An antibody Fv against a DUF1876 protein

The target is a DUF1876 domain-containing protein from Actinomycetes, possibly one domain of it: MEHTTTWTMNIVIDEHDGQTRAEALLRHGDGTTRTGTGLARRNPRDTDVPEIGDELAVARALADLSHQLLESTATDIEAVTHRPAHLAR

The starting Fv, numbered sequentially along each chain, is: VH: QVQLQQSGAEVKKPGESLKISCKGSGYSFTTYSIGWVRQMPGKGLEWMGIIYTGDSDTRYSPSFQGQVTISADKSISTAYMQWSSLKASDTAMYYCARGPRSSSSGSTGINIKAYDIWGQGTMVTVSS VL: DIQMTQSPSTLSASVGDRVTITCRASQSMIIPVAWYQQKPGKAPKLLIYQTTKLQSGVPSRFSGSESGTEFTLTISSLQPDDFATYYCQQSLVASSTFGQGTKLEIK

A model of the two together, with the target as the first chain:
């Protein structure tokens, strides 16, 4: 039996005072949201190129979100099995 | 025990300065943000701003930008709110609350986008 | 900037009733929503985070849901201890907004 589930995500980026913060907002099918966050700080030696800071902050937000999903999965397995779980990346 | 302990009630006159404090204990202070919330007598909750205590990144509600200063001293796990010149309309209860995780790549813990621990509040009364 | 319009302002209900309180977001996007309970003279208490997740120590009669731009707090069987004012809150990277509050009065 085949089943398709769709998740949606939006990314919010804010640049302030030499720092870029990004949030990756994931909506699960049950309406629950998760937020991955990432920070990128402008190097004093670099010219101000907002696109580079945006990409780095977003990449870090997505990595954070990925980590949270893996941790949530390990926790769910432990709650069902009552044994430690370790998920390979 | 995770706690936020706020400084005591204040009675001030218009034009005076004030700095109130919010001390965190029982958790890694720099891991979480501190938000500030105003509640005027008989009114609802108003978000004033937030400080990400790990790097002192501070953001304000448009309604409070330029009206207050939010700061923190991480060596003593304490956040502050400061007025340079109080007005009678500043009479309110002021809460601090532990909020969203300070962002950094590779950080652990769930970013719940909510205030899970609240201080007891600091009542500020400004009257002639 | 996302505004949260909360309704109703005041709600009267009897013990045992199913009660719903709603917040409508001013924008159609993914928004993490929290719900708080505040009793007179006390600090707010977190009930629901991430739109649907029950905070530890909160009774299971509380639940959160969303549909489009509308977010709902439900109390499945109202208890006397539930007399309070309730607030929704949204938080994004640089800003946050509370709803106006709903005072729940028990008949």
């Amino acid at each position: 039996m085949e089943h398709t589930t769709t998740w949606t995500m939006n990314i919010v980026i804010d640049e302030h005072d030499g720092q870029t913060r990004a949030e990756a907002l994931l909506r699960h099918g049950d309406g629950t949201t998760r937020t991955g966050t990432g920070l990128a700080r402008r190097n004093p030696r670099d010219t101000d190129v907002p696109e580079i800071g945006d990409e780095l902050a977003v990449a870090r937000a997505l990595a954070d979100l990925s980590h949270q999903l893996l941790e949530s999965t390990a926790t769910d397995i432990e709650a069902v099995t009552h044994r430690p779980a370790h998920l390979a990346r | 025990q995770v706690q936020l302990q706020q400084s005591g009630a204040e009675v001030k006159k218009p034009g005076e300065s004030l700095k109130i404090s919010c001390k965190g204990s029982g958790y890694s202070f720099t891991t979480y943000s501190i938000g500030w919330v105003r509640q005027m007598p008989g009114k609802g909750l108003e978000w004033m701003g937030i400080i990400y205590t790990g790097d002192s990144d501070t953001r304000y509600s448009p309604s409070f930008q330029g009206q207050v200063t939010i700061s923190a001293d991480k060596s003593i796990s304490t956040a502050y709110m400061q007025w340079s010149s109080l007005k009678a309309s500043d009479t309110a209860m002021y809460y601090c609350a532990r909020g969203p995780r300070s962002s950094s790549s590779g950080s652990t813990g769930i970013n719940i986008k909510a205030y899970d621990i609240w201080g007891q509040g600091t009542m500020v009364t400004v009257s002639s | 900037d996302i505004q949260m319009t909360q309704s109703p302002s005041t709600l009267s209900a009897s013990v045992g009733d199913r009660v719903t309180i709603t917040c409508r977001a001013s924008q159609s996007m993914i928004i993490p929503v929290a719900w708080y309970q505040q009793k007179p003279g006390k600090a707010p208490k977190l009930l629901i985070y991430q739109t649907t997740k029950l905070q530890s120590g909160v009774p299971s009669r509380f639940s959160g849901s969303e549909s489009g731009t509308e977010f709902t707090l439900t109390i499945s069987s109202l208890q006397p201890d539930d007399f309070a004012t309730y607030y929704c809150q949204q938080s994004l990277v640089a800003s946050s907004t509370f709803g106006q509050g709903t005072k729940l009065e028990i008949k």

Every structure and every shift in binding described here comes from computation, and none has been measured.

What does light-chain V93I do to the starting design? Predicted affinity rises. In CDR-L3, valine rests against the target's D14, R21 and E23. Isoleucine, one carbon longer, keeps those neighbors and also reaches V12 and A22, so the gain plausibly comes from covering more of the target's strands. The backbone hydrogen bond from this position to E23 drops out, while heavy-chain D57 gains a bond to the target's H16. This design becomes the incumbent, the best so far, on which the next change is made.

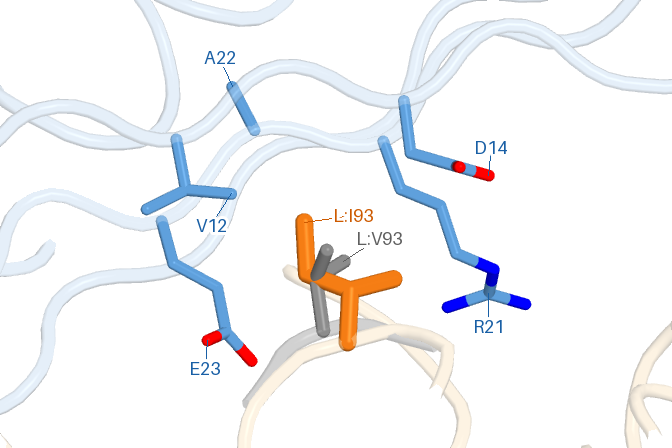
Light-chain V93I is shown with V12, D14, R21, A22 and E23, the old side chain in gray, the new one in orange and the target's residues in blue. In every panel, a dashed line is a polar contact in that particular model; the description keeps to bonds found in a majority of the models.

How does heavy-chain D55E fare together with light-chain L92T? Predicted affinity falls. In CDR-H2, glutamate preserves aspartate's salt bridge to the target's R21 and extends to L39. In CDR-L3, leucine only grazes the target's E23 and L25, and the smaller, polar threonine makes no lasting contact. Light-chain T52 also loses its hydrogen bond to the target's T32. The retreat at position 92 is a possible cause, though a paired change cannot settle that. The incumbent stays.

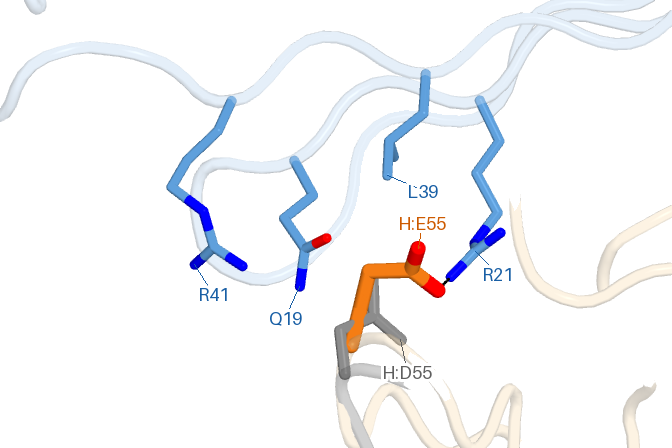
Heavy-chain D55E is shown with the target's Q19, R21, L39 and R41.

What about heavy-chain R59L with light-chain L92Y? Predicted affinity falls sharply, and the pair is dropped. Arginine 59, in CDR-H2, forms a salt bridge with the target's D14 and lies against H16. Leucine cannot supply that charge, and tyrosine asks for more room at position 92. Either could be costly, but the complex cannot be modelled reliably, so there are no new contacts to inspect.

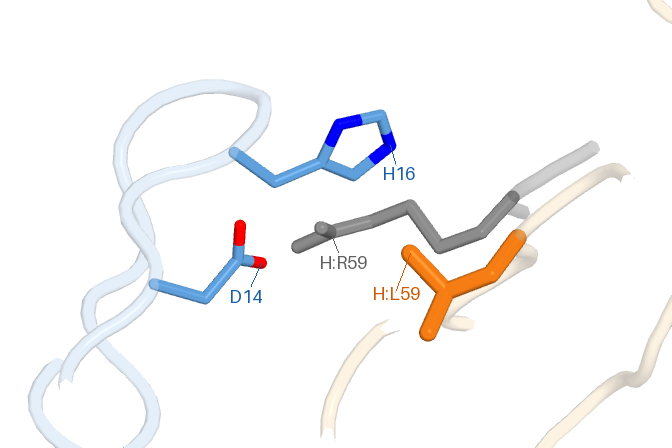
Heavy-chain R59L is shown with the target's D14 and H16.

Suppose the changes are heavy-chain N111S and light-chain L92T instead? The result is a large fall in predicted affinity. Asparagine 111, in CDR-H3, merely brushes the target's E23, T35 and T37, and serine is a shorter polar replacement. No dependable arrangement of the complex emerges, and such faint starting contacts do not explain a loss of this size. Neither change is kept.

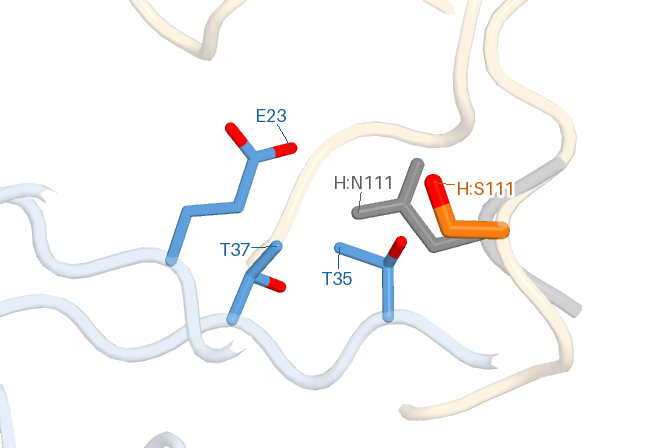
Heavy-chain N111S is shown with the target's E23, T35 and T37.

What happens with heavy-chain R59K and light-chain L92N? Predicted affinity falls steeply, and the incumbent stands. Again the binding geometry is too uncertain to read. Lysine retains the positive charge that faces the target's D14, but lacks arginine's flat, forked tip. Asparagine puts a polar group near the target's hydrophobic L25. Preserving the charge at position 59 is not enough for this pair, though the trouble may lie at position 92.

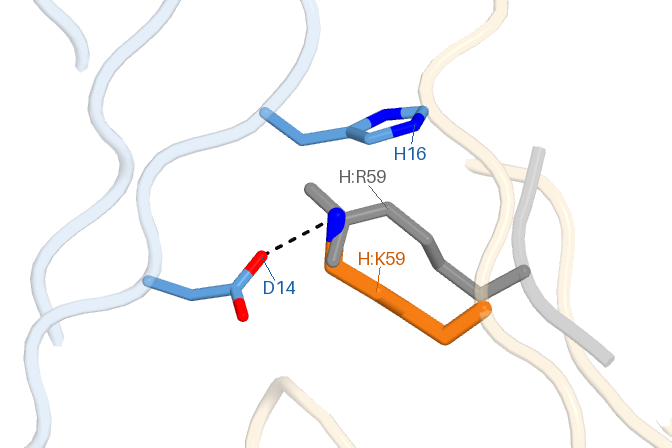
Heavy-chain R59K is shown with the target's D14 and H16.

And heavy-chain S107D combined with light-chain L92T? Here too predicted affinity falls a long way, with no trustworthy placement on the target. Serine 107, in CDR-H3, has no regular contact to lose, so any harm from aspartate might come through its charge or the loop's shape. Every design with threonine at light-chain 92 has now done worse, which casts suspicion on it without isolating it. The pair is discarded.

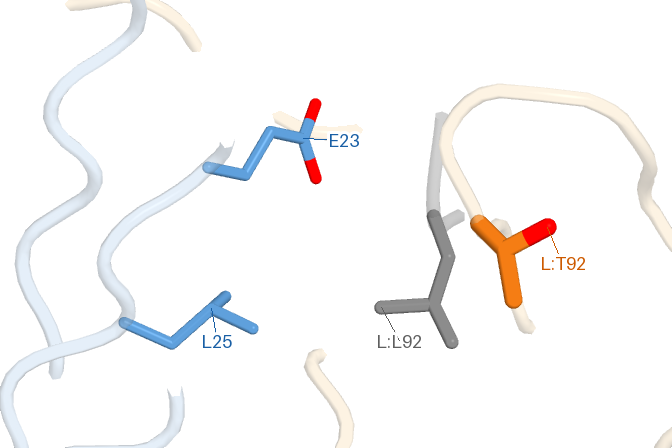
Light-chain L92T is shown with the target's E23 and L25.

Where do heavy-chain D57S and light-chain I30Y take the design? Predicted affinity holds about level. Serine in CDR-H2 gives up aspartate's salt bridge to the target's R21 and its hydrogen bond to H16. In CDR-L1, isoleucine sits against the target's T8, M9, N10, L25 and R27, whereas the bulkier tyrosine lies on R27 and T33. New contacts elsewhere may compensate: light-chain M29 meets the target's V12, and heavy-chain N111 and K113 meet T35 and L25 respectively. With no clear gain, the incumbent remains.

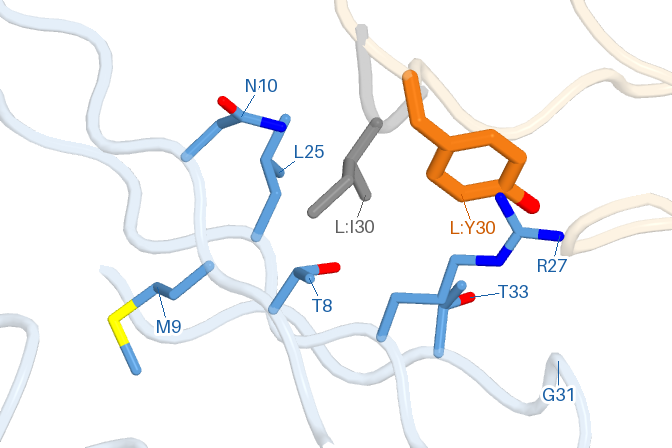
Light-chain I30Y is shown with the target's T8, M9, N10, L25, R27, G31 and T33.

What comes of heavy-chain Y52F with light-chain L92I? Predicted affinity rises, and both changes enter the incumbent. In CDR-H2, phenylalanine lies against the target's R21 just as tyrosine does, suggesting that the ring suffices without the hydroxyl. At position 92, leucine's glancing touch becomes real packing of isoleucine against the target's V12 and L25, and neighboring light-chain I93 recovers its backbone hydrogen bond to E23. Isoleucine branches closer to the backbone, which may fit this hydrophobic patch better, although the credit belongs to the pair.

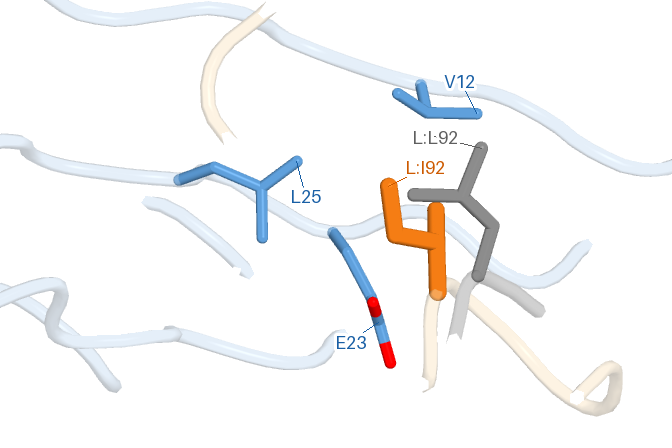
Light-chain L92I is shown with the target's V12, E23 and L25.

How does the design respond to heavy-chain D55E alongside light-chain I30V? Predicted affinity rises, making this the new incumbent. Glutamate keeps the salt bridge to the target's R21 and trades a hydrogen bond to Q19 for packing on L39. Valine keeps isoleucine's contacts with the target's T8, M9, N10, L25 and R27, including a backbone hydrogen bond to N10, and exchanges T33 for L26. Heavy-chain S103 also gains hydrogen bonds to the target's R21 and T37. Since D55E has now appeared in both a loss and a gain, its effect cannot be judged apart from the changes around it.

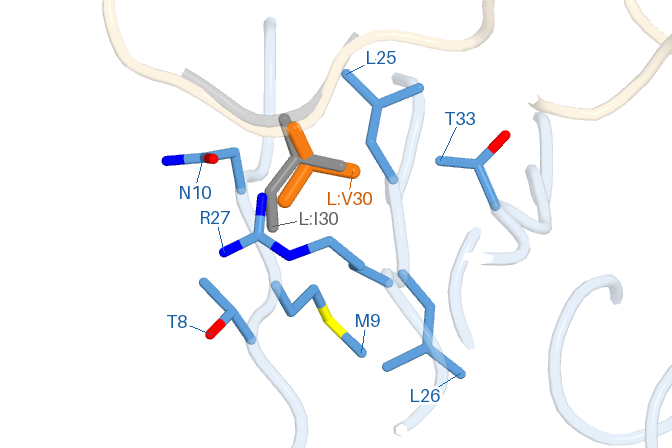
Light-chain I30V is shown with the target's T8, M9, N10, L25, L26, R27 and T33.

What does heavy-chain T108S do on its own? Predicted affinity is essentially unchanged. Neither threonine nor serine makes sustained contact with the target from this part of CDR-H3, so removing a methyl group probably has little to disturb. Heavy-chain R59 picks up a hydrogen bond to the target's H16 without evident benefit, and the incumbent keeps its threonine.

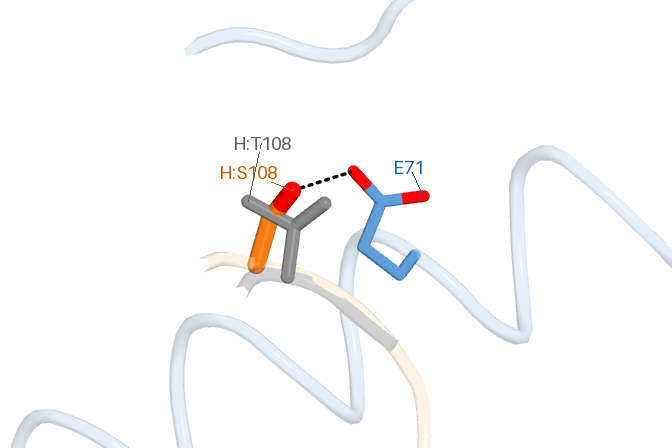
Heavy-chain T108S is shown with the target's E71.

What follows from heavy-chain R101G/K113R, both in CDR-H3? Predicted affinity falls. Arginine at 113 reproduces lysine's salt bridge to the target's E23 and its packing on T35. Glycine at 101, however, removes a salt bridge to D64 on the target's helix and may loosen the loop. Consistent with that, heavy-chain S103 loses its bonds to the target's R21 and T37, and heavy-chain N111 loses a backbone hydrogen bond to Q68. Glycine is the likelier cause, but it is not tested alone. Both changes are set aside.

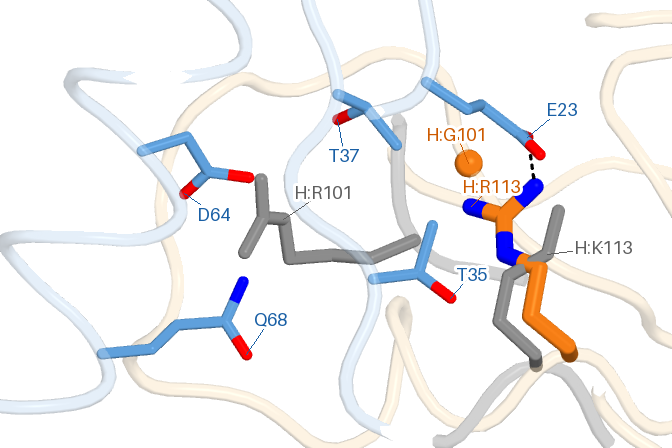
Heavy-chain R101G/K113R is shown with the target's E23, T35, T37, D64 and Q68.

How about heavy-chain G109Q/N111D in the same loop? Predicted affinity stays much the same. Glycine 109 skims the target's Q68 and E71, and glutamine, despite its length, only skims Q68. Aspartate at 111 retains the backbone hydrogen bond to Q68. Elsewhere, light-chain Q50 gains a bond to the target's R34 while heavy-chain S103 loses its bond to T37. The exchange looks roughly even, and the incumbent is retained.

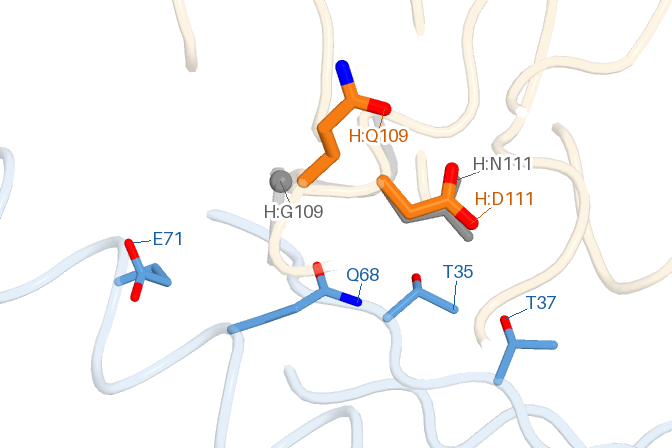
Heavy-chain G109Q/N111D is shown with the target's T35, T37, Q68 and E71.

What is the effect of heavy-chain K113G alone? Predicted affinity falls, so lysine stays. Glycine loses both the salt bridge to the target's E23 and the packing on T35, and light-chain Q50 loses a hydrogen bond to the target's T33. This single change shows that the position matters in the model. A long, positive side chain probably suits it because its tip can meet the glutamate while its stem rests on the threonine.

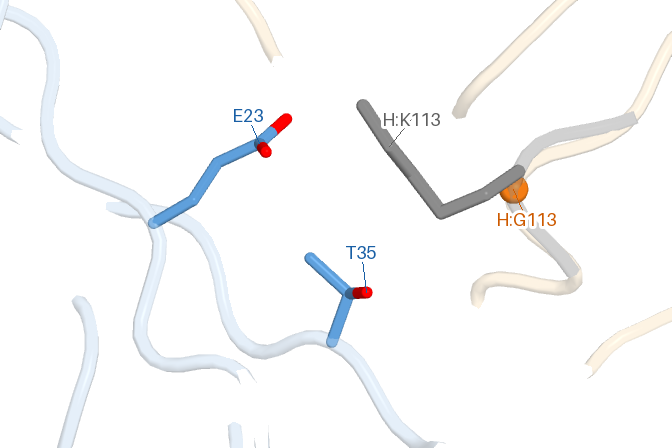
Heavy-chain K113G is shown with the target's E23 and T35.

What does light-chain I31T bring to CDR-L1? It brings a large fall in predicted affinity and is not adopted. Isoleucine hardly reaches the target's T33, while threonine actually packs against L25, so the local contacts do not explain the result. The losses appear elsewhere: light-chain V30 leaves the target's T8, and heavy-chain S103 and N111 lose their bonds to T37 and Q68. Isoleucine may help to shape the loop or position the Fv as a whole.

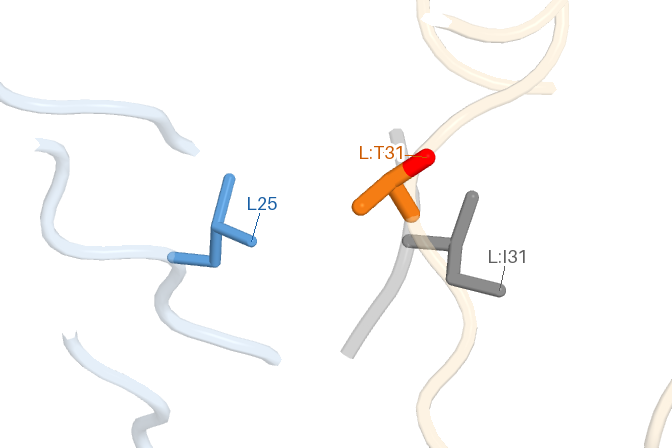
Light-chain I31T is shown with the target's L25.

What results from heavy-chain S103T with light-chain I93R? Predicted affinity falls heavily, leaving the incumbent in place. Threonine retains a hydroxyl but loses serine's hydrogen bonds to the target's R21 and T37, and just brushes L39. Arginine at 93 still packs on the target's V12 and D14 and keeps the backbone bond to E23, but gives up packing on R21, A22 and E23. Although acidic residues are close, it forms no salt bridge. Both changes remove contacts with R21, so either may contribute.

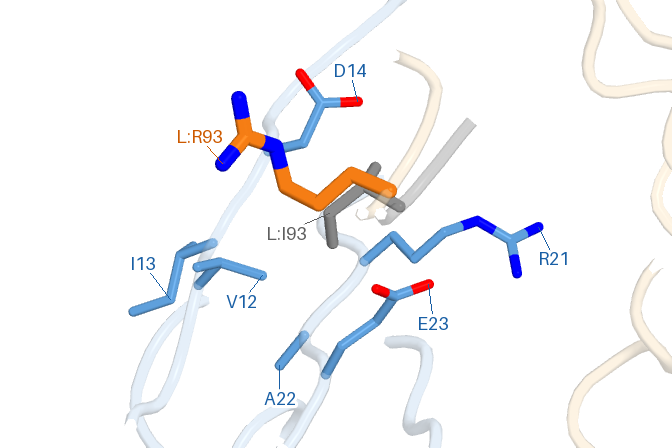
Light-chain I93R is shown with the target's V12, I13, D14, R21, A22 and E23.

The best design overall comes from the ninth round and carries heavy-chain Y52F/D55E and light-chain I30V/L92I/V93I. Its predicted affinity is far above that of the start, and confidence in its modelled interface is moderate.

Its sequence is: VH: QVQLQQSGAEVKKPGESLKISCKGSGYSFTTYSIGWVRQMPGKGLEWMGIIFTGESDTRYSPSFQGQVTISADKSISTAYMQWSSLKASDTAMYYCARGPRSSSSGSTGINIKAYDIWGQGTMVTVSS VL: DIQMTQSPSTLSASVGDRVTITCRASQSMVIPVAWYQQKPGKAPKLLIYQTTKLQSGVPSRFSGSESGTEFTLTISSLQPDDFATYYCQQSIIASSTFGQGTKLEIK

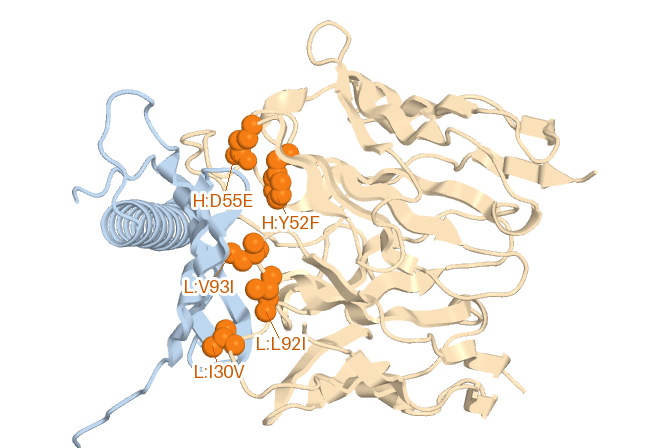
The whole final complex is shown with the target in pale blue, the binder in pale orange and the side chains that differ from the start as orange spheres.

What, then, does this target want from a binder? The predictions favor branched hydrophobic side chains on its strands: isoleucines at light-chain 92 and 93 over the target's V12, L25 and R21 to E23, and a compact valine at light-chain 30 between T8 to N10 and L25 to R27. Of these changes, only V93I is tested alone. Light-chain Q50 and T52 add hydrogen bonds to the target's T33 and T32.

In the favored design, the heavy chain answers the target's charges. An aromatic ring at 52, acids at 55 and 57 and a serine at 103 surround the target's R21, though the acid at 57 can be lost without net cost in one pairing. Heavy-chain R59, R101 and K113 meet the target's D14, D64 and E23 respectively, while heavy-chain 108, 109 and 111 appear to tolerate some variation.

The predictions argue most directly against glycine at heavy-chain 113 and threonine at light-chain 31. From paired changes, and so less firmly, they also discourage polar or aromatic residues at light-chain 92, arginine at light-chain 93, and replacing heavy-chain R59, R101 or S103.